One lysine stands out on the surface this binder covers: it is a positive charge beside a mostly greasy groove, and two acidic side chains of the binder reach for it. The target is a phasin domain-containing protein from Hyphomicrobiales, and the binder is a three-helix minibinder.

Target sequence: MPTDITADLASIANQIIAQATTIGGETWSKIQKSAPLYIRGFSQNLLDIAAGVLANEITKADAKLYLLNARLLLVQGIANTAQIMLVQVQKFIDSVLNIVKGAINTSLKVAIL
Starting binder sequence: MEELERRAREAIRRAIALRARLDRGDDDDEEEIEEEMDSLFESLKEISRELKEEGSPEARVYLLYLAFAFLLVML

In silico complex, binder last:
């Protein structure tokens, strides 16, 4: 059965939002209105970077820089909207990264079957 | 397409195994891990190029999975 790539991206974003709501507590309630937008954009940005590497359009070194920039853009969007302390934003970003890795790993294990 | 599918699945298994090594945090293996990472990425690029030439709906799904494999290792 063909898998809808757009549905896969939406599923990843929704998993990130759900997990982040659980982890974020009071911090999350301050940024909840804008967080889905920034998280979806971050997820799409990650996939665009990966596609560029696989198409041999950007180098591995460029990808490392672009991944850093994607993280910083997420941090700046959240910090500007919620005016949250930098330490809490860093913990939030680490949680988002772990959720993304988990969702990706789950998707890959299904593809192997 | 069956051979491309087999090669894609093998590359995905390599990515999952490499992520597990990275998560263990063994600093003594850093150079070996970097060499495997470079080898894996070359394979991902080769398979991706062939999948793009195939162009089928099934090939597009595997292209997404290879992008996930890259991200799994890099994040």
């Amino acid at each position: 059965m063909p898998t809808d790539i757009t549905a896969d991206l939406a599923s990843i974003a929704n998993q990130i939002i759900a997990q982040a709501t659980t982890i974020g507590g009071e911090t999350w309630s301050k940024i909840q209105k804008s967080a889905p937008l920034y998280i979806r954009g971050f997820s799409q940005n990650l996939l665009d970077i990966a596609a560029g590497v696989l198409a041999n359009e950007i180098t591995k070194a460029d990808a490392k820089l672009y991944l850093l920039n994607a993280r910083l853009l997420l941090v700046q969007g959240i910090a500007n909207t919620a005016q949250i302390m930098l330490v809490q934003v860093q913990k939030f970003i680490d949680s988002v990264l772990n959720i993304v890795k988990g969702a990706i790993n789950t998707s890959l294990k299904v593809a192997i079957l | 397409m069956e051979e491309l599918e087999r090669r894609a699945r093998e590359a995905i298994r390599r990515a999952i195994a490499l992520r597990a090594r990275l998560d263990r945090g063994d600093d003594d293996d850093e150079e070996e891990i970097e060499e495997e990472m470079d080898s894996l990425f070359e394979s991902l690029k080769e398979i991706s190029r062939e999948l793009k030439e195939e162009g089928s709906p099934e090939a597009r799904v595997y292209l997404l999975y290879l992008a996930f494999a890259f991200l799994l290792v890099m994040l």

That lysine is the target's K60. In the starting model the binder's E34 and D38 form salt bridges with it, and F41 rests against it. Around it, the target offers hydrophobic side chains such as L46, L54 and L108, with the polar N105 and the charged K101 and K109 further along. The binder's helix 3 covers much of the greasy part.

Nothing here was measured in a lab: the structures are computed, and each effect is called from how well a model rates the predicted interface. Each variant is compared with the baseline, the best design so far.

## K45D

Problem: K45, on the binder's helix 2, lies against the target's V53, L54 and N56. The mutation puts aspartate there. Where does the K45D variant land relative to the baseline?

Solution: Far below it, by prediction, so the baseline stays. The model no longer places D45 reliably against the target. A likely reason is length: lysine has a long, partly greasy chain that can lie along V53 and L54, while aspartate is short and charged.

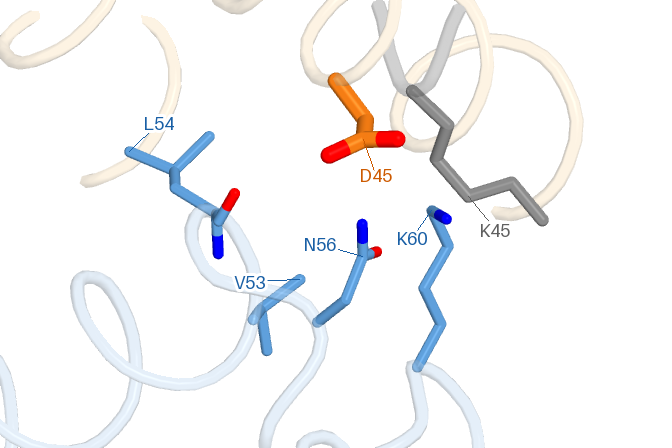
K45D, with the old side chain in gray, the new one in orange and the target's V53, L54, N56 and K60 in blue. In every panel, a dashed line is a polar contact in that particular model; a bond that most other predictions lack is treated as absent in the text.

## Y65S

Problem: Y65, on the binder's helix 3, sits against the target's L108 and A111. The mutation replaces it with serine. You are asked to check: is the Y65S version a better binder than the baseline?

Solution: No, it is predicted to be a much poorer one, and the baseline is kept. The model gives no dependable position for S65. Serine is small and polar, so it probably cannot replace the broad aromatic surface that tyrosine lays on L108 and A111.

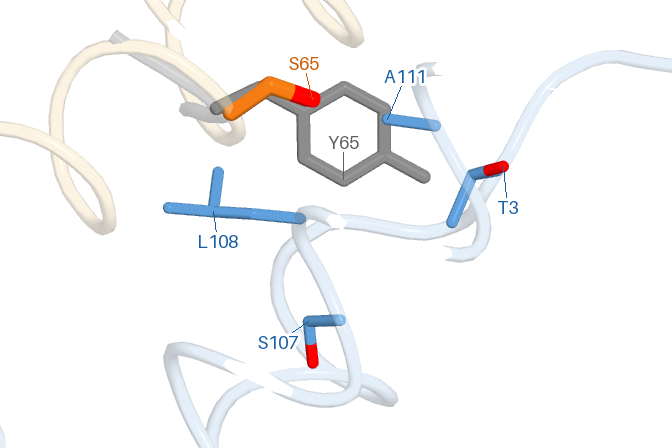
Y65S, laid onto the earlier design's pose, with the target's T3, S107, L108 and A111.

## D38Q + M74E

Problem: Two mutations come together. D38, on the binder's helix 2, holds a salt bridge with the target's K60. M74, near the end of helix 3, rests on the target's K64 and L67. Predict the consequence of D38Q + M74E for target engagement.

Solution: Probably much weaker engagement; the baseline does not change. Neither new side chain is placed with confidence. Glutamine has no charge to pair with K60, and glutamate gives up methionine's greasy contact with L67. Either loss could matter, and this variant cannot separate them.

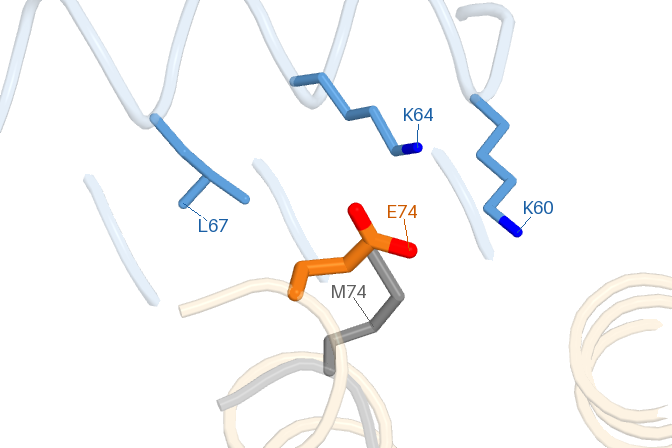
M74E, with the target's K60, K64 and L67.

## L71F

Problem: L71, on the binder's helix 3, nestles among the target's L46, L47, A50 and I104. The mutation makes it phenylalanine. Where does the L71F variant land relative to the baseline?

Solution: Far below it, the model predicts, and the baseline holds. F71 has no trustworthy placement. Both side chains are greasy, so lost hydrophobicity is an unlikely cause; the aromatic ring's different size and shape may simply suit this spot poorly.

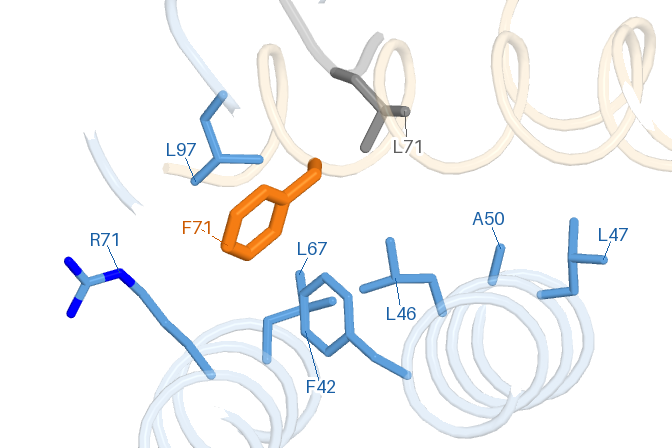
L71F, with the target's F42, L46, L47, A50, L67, R71 and L97.

## I16R

Problem: I16, on the binder's helix 1, leans on the target's K109. The mutation swaps this greasy residue for arginine. Is the I16R version a better binder than the baseline?

Solution: Yes, it is predicted to be the better binder, and it becomes the new baseline. R16 hydrogen-bonds to both the side chain and the backbone of the target's N105, and lies against L108 and K109. Elsewhere, the binder's L75 loses its contact with the target's L46. The likely gain is that a long, polar side chain can satisfy N105, which isoleucine cannot.

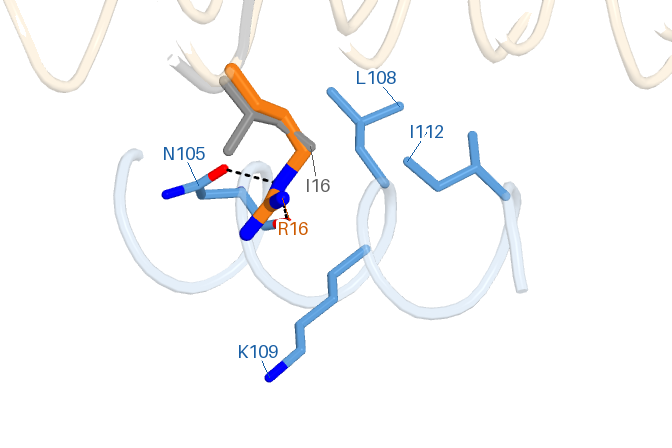
I16R, with the target's N105, L108, K109 and I112.

## D38Y + L44M

Problem: Both mutations are on the binder's helix 2. D38 pairs with the target's K60, and L44 touches the target's L54. Predict the consequence of D38Y + L44M for target engagement.

Solution: Probably much weaker engagement, so the I16R design remains the baseline. The whole predicted pose shifts, and neither Y38 nor M44 keeps a lasting contact with the target. Tyrosine carries no negative charge for K60, a plausible part of the problem, but the pair does not show which mutation does the harm.

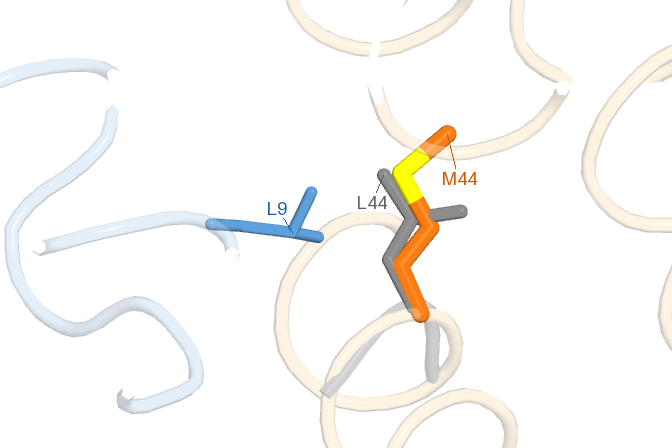
L44M, with the old binder laid onto the new pose, and the target's L9.

## L72Y

Problem: L72, on the binder's helix 3, sits against the target's N105 and L108. The mutation brings in tyrosine. Where does the L72Y variant land relative to the baseline?

Solution: On par with it, by prediction, so the baseline is not replaced. Y72 hydrogen-bonds to N105 and spreads over K101, I104 and L108 as well. However, R16 loses its hydrogen bond to the N105 backbone. The new contacts and the lost one may roughly cancel.

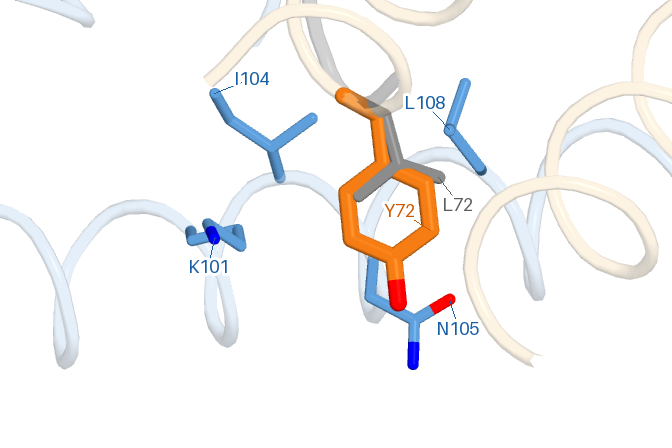
L72Y, with the target's K101, I104, N105 and L108.

## I12L + S48I

Problem: I12, on the binder's helix 1, fits against the target's L108 and I112. S48, on helix 2, only grazes the target's L54. Is the I12L + S48I version a better binder than the baseline?

Solution: No, it is predicted to be far poorer, and the baseline stands. Neither L12 nor I48 is placed reliably. Both new residues are hydrophobic, so greasiness alone evidently does not secure this interface. The contacts do not explain the size of the drop or which mutation causes it.

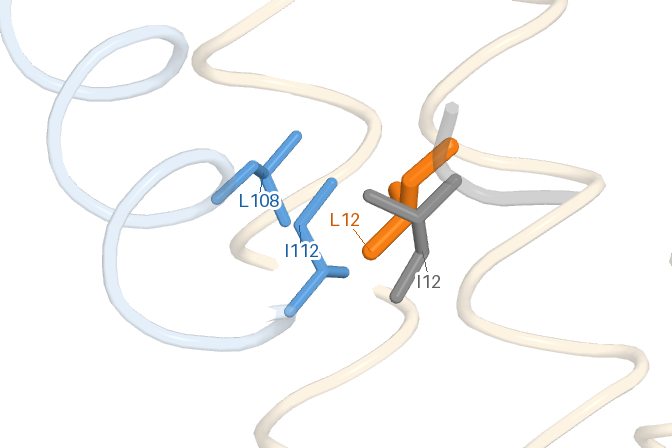
I12L, laid onto the earlier design's pose, with the target's L108 and I112.

## I12V + F70K

Problem: I12 again contacts the target's L108 and I112, while F70, on the binder's helix 3, covers the target's A50 and V53. Predict the consequence of I12V + F70K for target engagement.

Solution: Probably much weaker engagement; the baseline carries on. The model is unsure where either new side chain goes. Replacing an aromatic ring with a charged lysine over A50 and V53 is a likely cost, though valine's smaller size at 12 may contribute too.

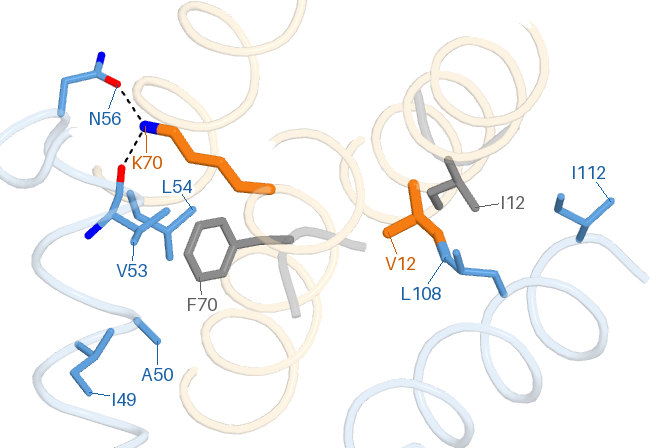
F70K and I12V, with the target's I49, A50, V53, L54, N56, L108 and I112.

## L71M + L72F

Problem: These neighbors are both on the binder's helix 3. In the current baseline L71 touches the target's L46 and A50, and L72 touches N105 and L108. Where does the L71M + L72F variant land relative to the baseline?

Solution: Far below it, in the model's estimate, so the baseline is retained. M71 keeps L46 but loses A50. F72 reaches K101, I104, N105 and L108, yet R16 loses its bond to the N105 backbone and R19 leaves K101. The lost contacts may outweigh the new ones, but the two mutations cannot be told apart.

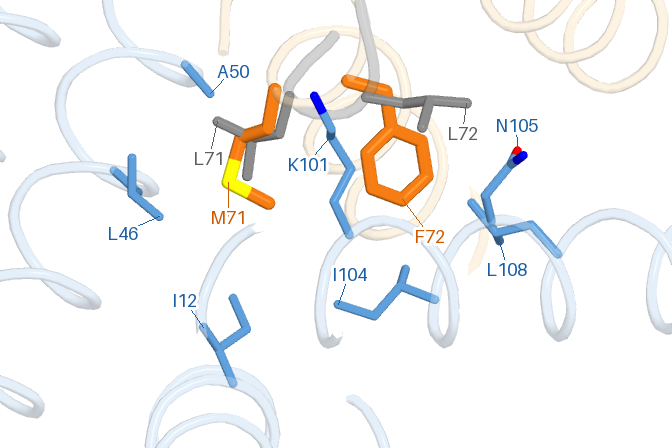
L72F and L71M, with the target's I12, L46, A50, K101, I104, N105 and L108.

## L66I + M74R

Problem: L66, on the binder's helix 3, only brushes the target's L54, while M74 lies on K64 and L67. Is the L66I + M74R version a better binder than the baseline?

Solution: No, it is predicted to be much poorer, leaving the baseline in place. Neither new residue gets a dependable position. An arginine beside the target's K64 sets two positive charges near each other, a plausible penalty, though L66I may share the blame.

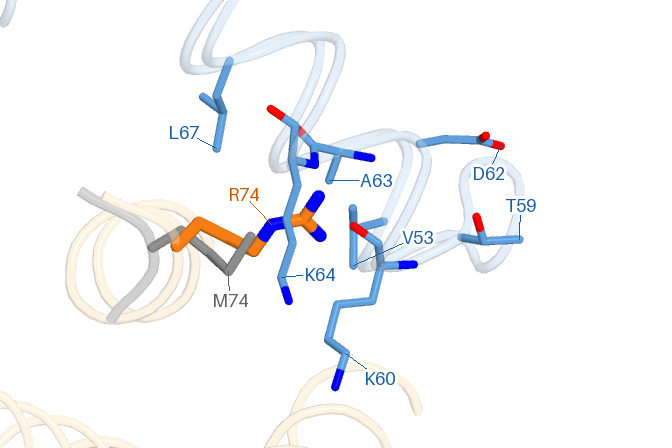
M74R, laid onto the earlier design's pose, with the target's V53, T59, K60, D62, A63, K64 and L67.

## R9K

Problem: R9, near the start of the binder's helix 1, rests on the target's I112. The mutation exchanges one positive residue for another. Predict the consequence of R9K for target engagement.

Solution: Probably no change in engagement, so the baseline is kept. K9 still touches I112 and adds a hydrogen bond to the backbone of the target's L113. A few contacts also appear elsewhere, including a salt bridge from E34 to the target's K64. Keeping a long, positive side chain probably explains why so little is disturbed.

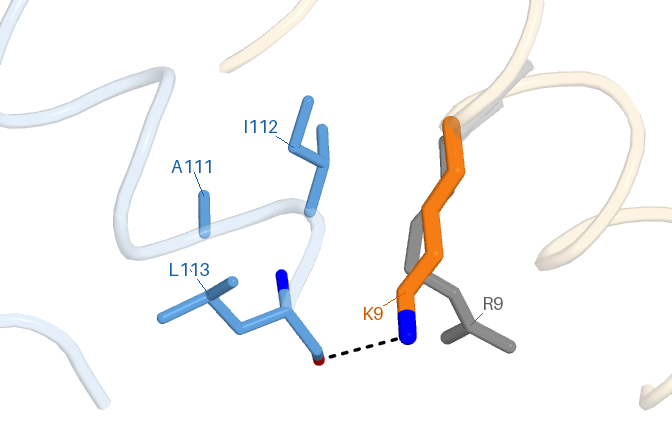
R9K, with the target's A111, I112 and L113.

## L71Y

Problem: L71 sits against the target's L46 and A50. This mutation gives it a ring with a hydroxyl group. Where does the L71Y variant land relative to the baseline?

Solution: Far below it, by prediction; the baseline is unaltered. Y71 is not placed with confidence. As with phenylalanine here, a bulky ring probably fits poorly, and tyrosine also brings a polar group to greasy surroundings.

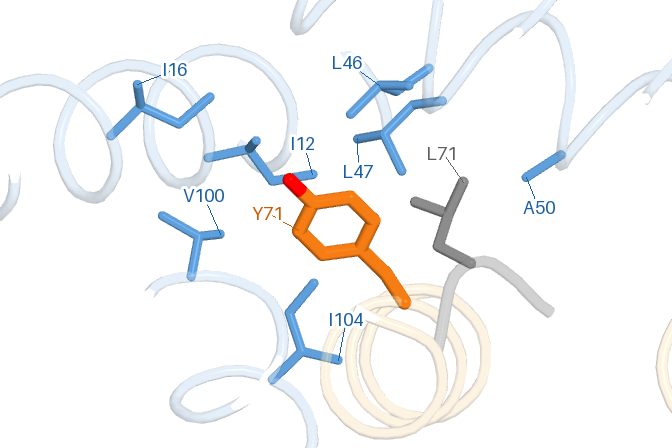
L71Y, laid onto the earlier design's pose, with the target's I12, I16, L46, L47, A50, V100 and I104.

## F41M + A69F

Problem: F41, on the binder's helix 2, lies over the target's K60. A69, on helix 3, just skims the target's L108. Is the F41M + A69F version a better binder than the baseline?

Solution: No, it is predicted to be a far poorer binder, and the baseline persists. Neither M41 nor F69 has a settled position. Methionine lacks the aromatic face that can sit well against a lysine, and phenylalanine is far bulkier than alanine. Either could be at fault.

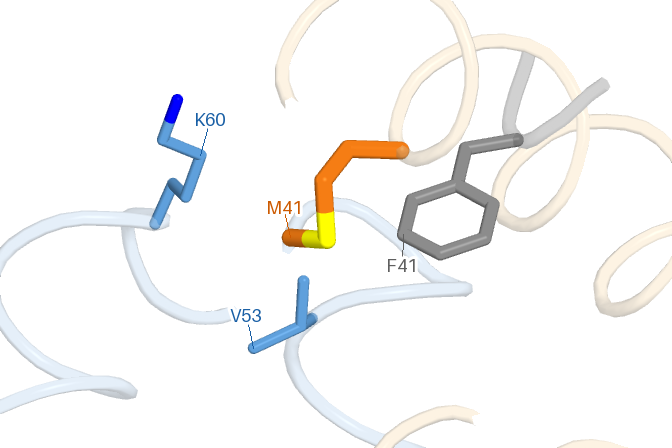
F41M, with the target's V53 and K60.

## R16A + L71F

Problem: R16 hydrogen-bonds to the target's N105 and touches L108 and K109. L71 contacts L46 and A50. Predict the consequence of R16A + L71F for target engagement.

Solution: Probably much weaker engagement, with no new baseline. The model commits to neither new side chain. Alanine cannot make R16's side-chain hydrogen bonds, but L71F alone already predicted a large loss, so the cost of R16A remains unknown.

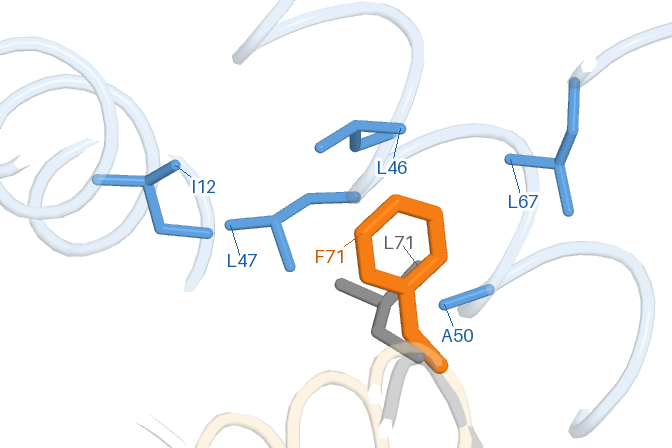
L71F, laid onto the earlier design's pose, with the target's I12, L46, L47, A50 and L67.

## L72A + M74G

Problem: Both mutations shrink side chains on the binder's helix 3. L72 touches the target's N105 and L108; M74 touches K64 and L67. Where does the L72A + M74G variant land relative to the baseline?

Solution: Far below it, the prediction says, so the baseline survives. Neither A72 nor G74 is placed reliably. Small residues leave less surface to cover the target, a likely reason, though the share of each is unresolved.

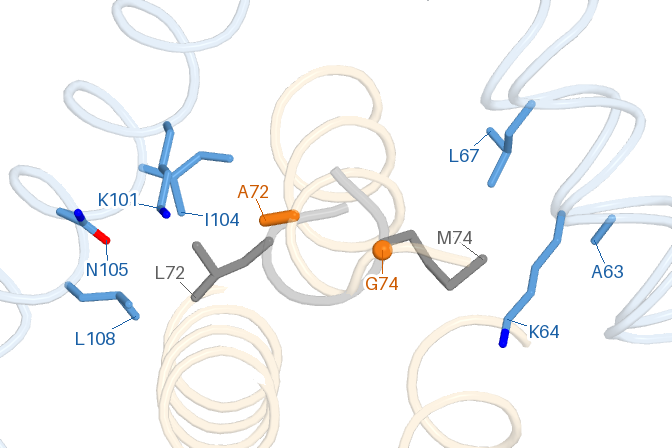
L72A and M74G, with the target's A63, K64, L67, K101, I104, N105 and L108.

## L66R

Problem: L66, on the binder's helix 3, makes only slight contact with the target's L54. The mutation installs arginine. Is the L66R version a better binder than the baseline?

Solution: No, it is predicted to be much poorer, and the baseline is unmoved. R66 has no reliable position. So faint a contact does not explain so large a drop; perhaps leucine matters more inside the binder itself, where a charge would be unwelcome.

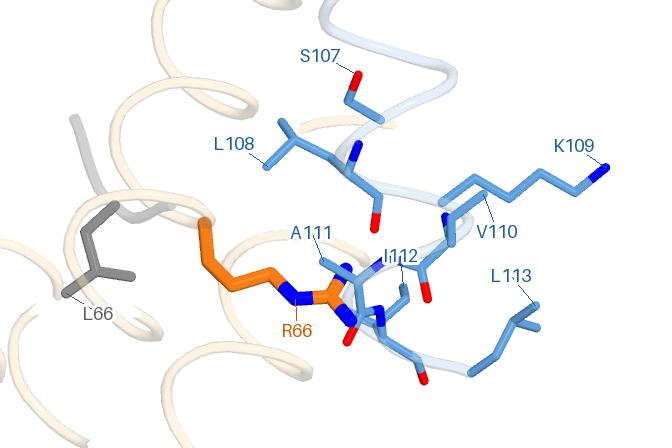
L66R, laid onto the earlier design's pose, with the target's S107, L108, K109, V110, A111, I112 and L113.

## L44M + A67K

Problem: L44, on the binder's helix 2, touches the target's L54. A67, on helix 3, merely grazes L47, A50 and L54. Predict the consequence of L44M + A67K for target engagement.

Solution: Probably stronger engagement, and this variant becomes the baseline. M44 keeps L54, while K67 now lies along A50 and A51. E34 adds a salt bridge to the target's K64, and L75 regains L46. Lysine's longer chain probably helps it cover more surface than alanine, but the gain belongs to the pair.

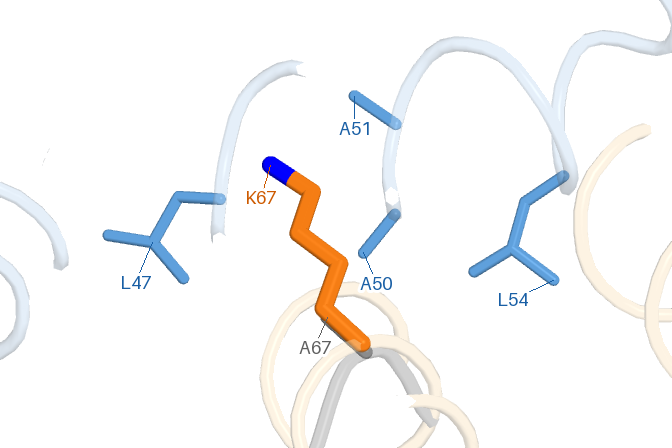
A67K, with the target's L47, A50, A51 and L54.

## What this target wants

The best design overall carries I16R, L44M and A67K, and is predicted to be far better than the start.

Final binder sequence: MEELERRAREAIRRARALRARLDRGDDDDEEEIEEEMDSLFESMKEISRELKEEGSPEARVYLLYLKFAFLLVML

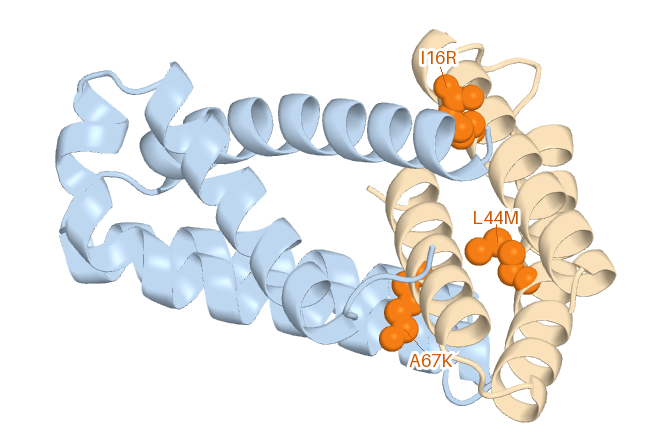
The whole final complex, with the target in pale blue, the binder in pale orange and the side chains that differ from the start as orange spheres.

The predictions favor a greasy helix 3 with a close fit. Position 71 wants leucine: phenylalanine and tyrosine each fail alone, and methionine fails alongside L72F. Position 72 is looser, since tyrosine holds level, but shrinking it together with 74 goes badly. Position 65 favors tyrosine over serine. Methionine at 74 looks worth keeping, as does phenylalanine at 70, though their replacements were tested only in pairs. Leucine at 66 should not become arginine, however little it touches the target.

On helix 2, an acid at 38 suits the target's K60, and lysine at 45 is strongly preferred to aspartate. Methionine at 44 is acceptable beside A67K, though not beside D38Y. On helix 1, a long polar side chain at 16 suits N105, and position 9 accepts either arginine or lysine. Isoleucine at 12 is the safer choice, with the doubt that its alternatives never appeared alone.

Above all, avoid placing rings at 71, a short acid at 45 or a tiny polar residue at 65. These remain computed preferences; whether any of these designs binds is unknown.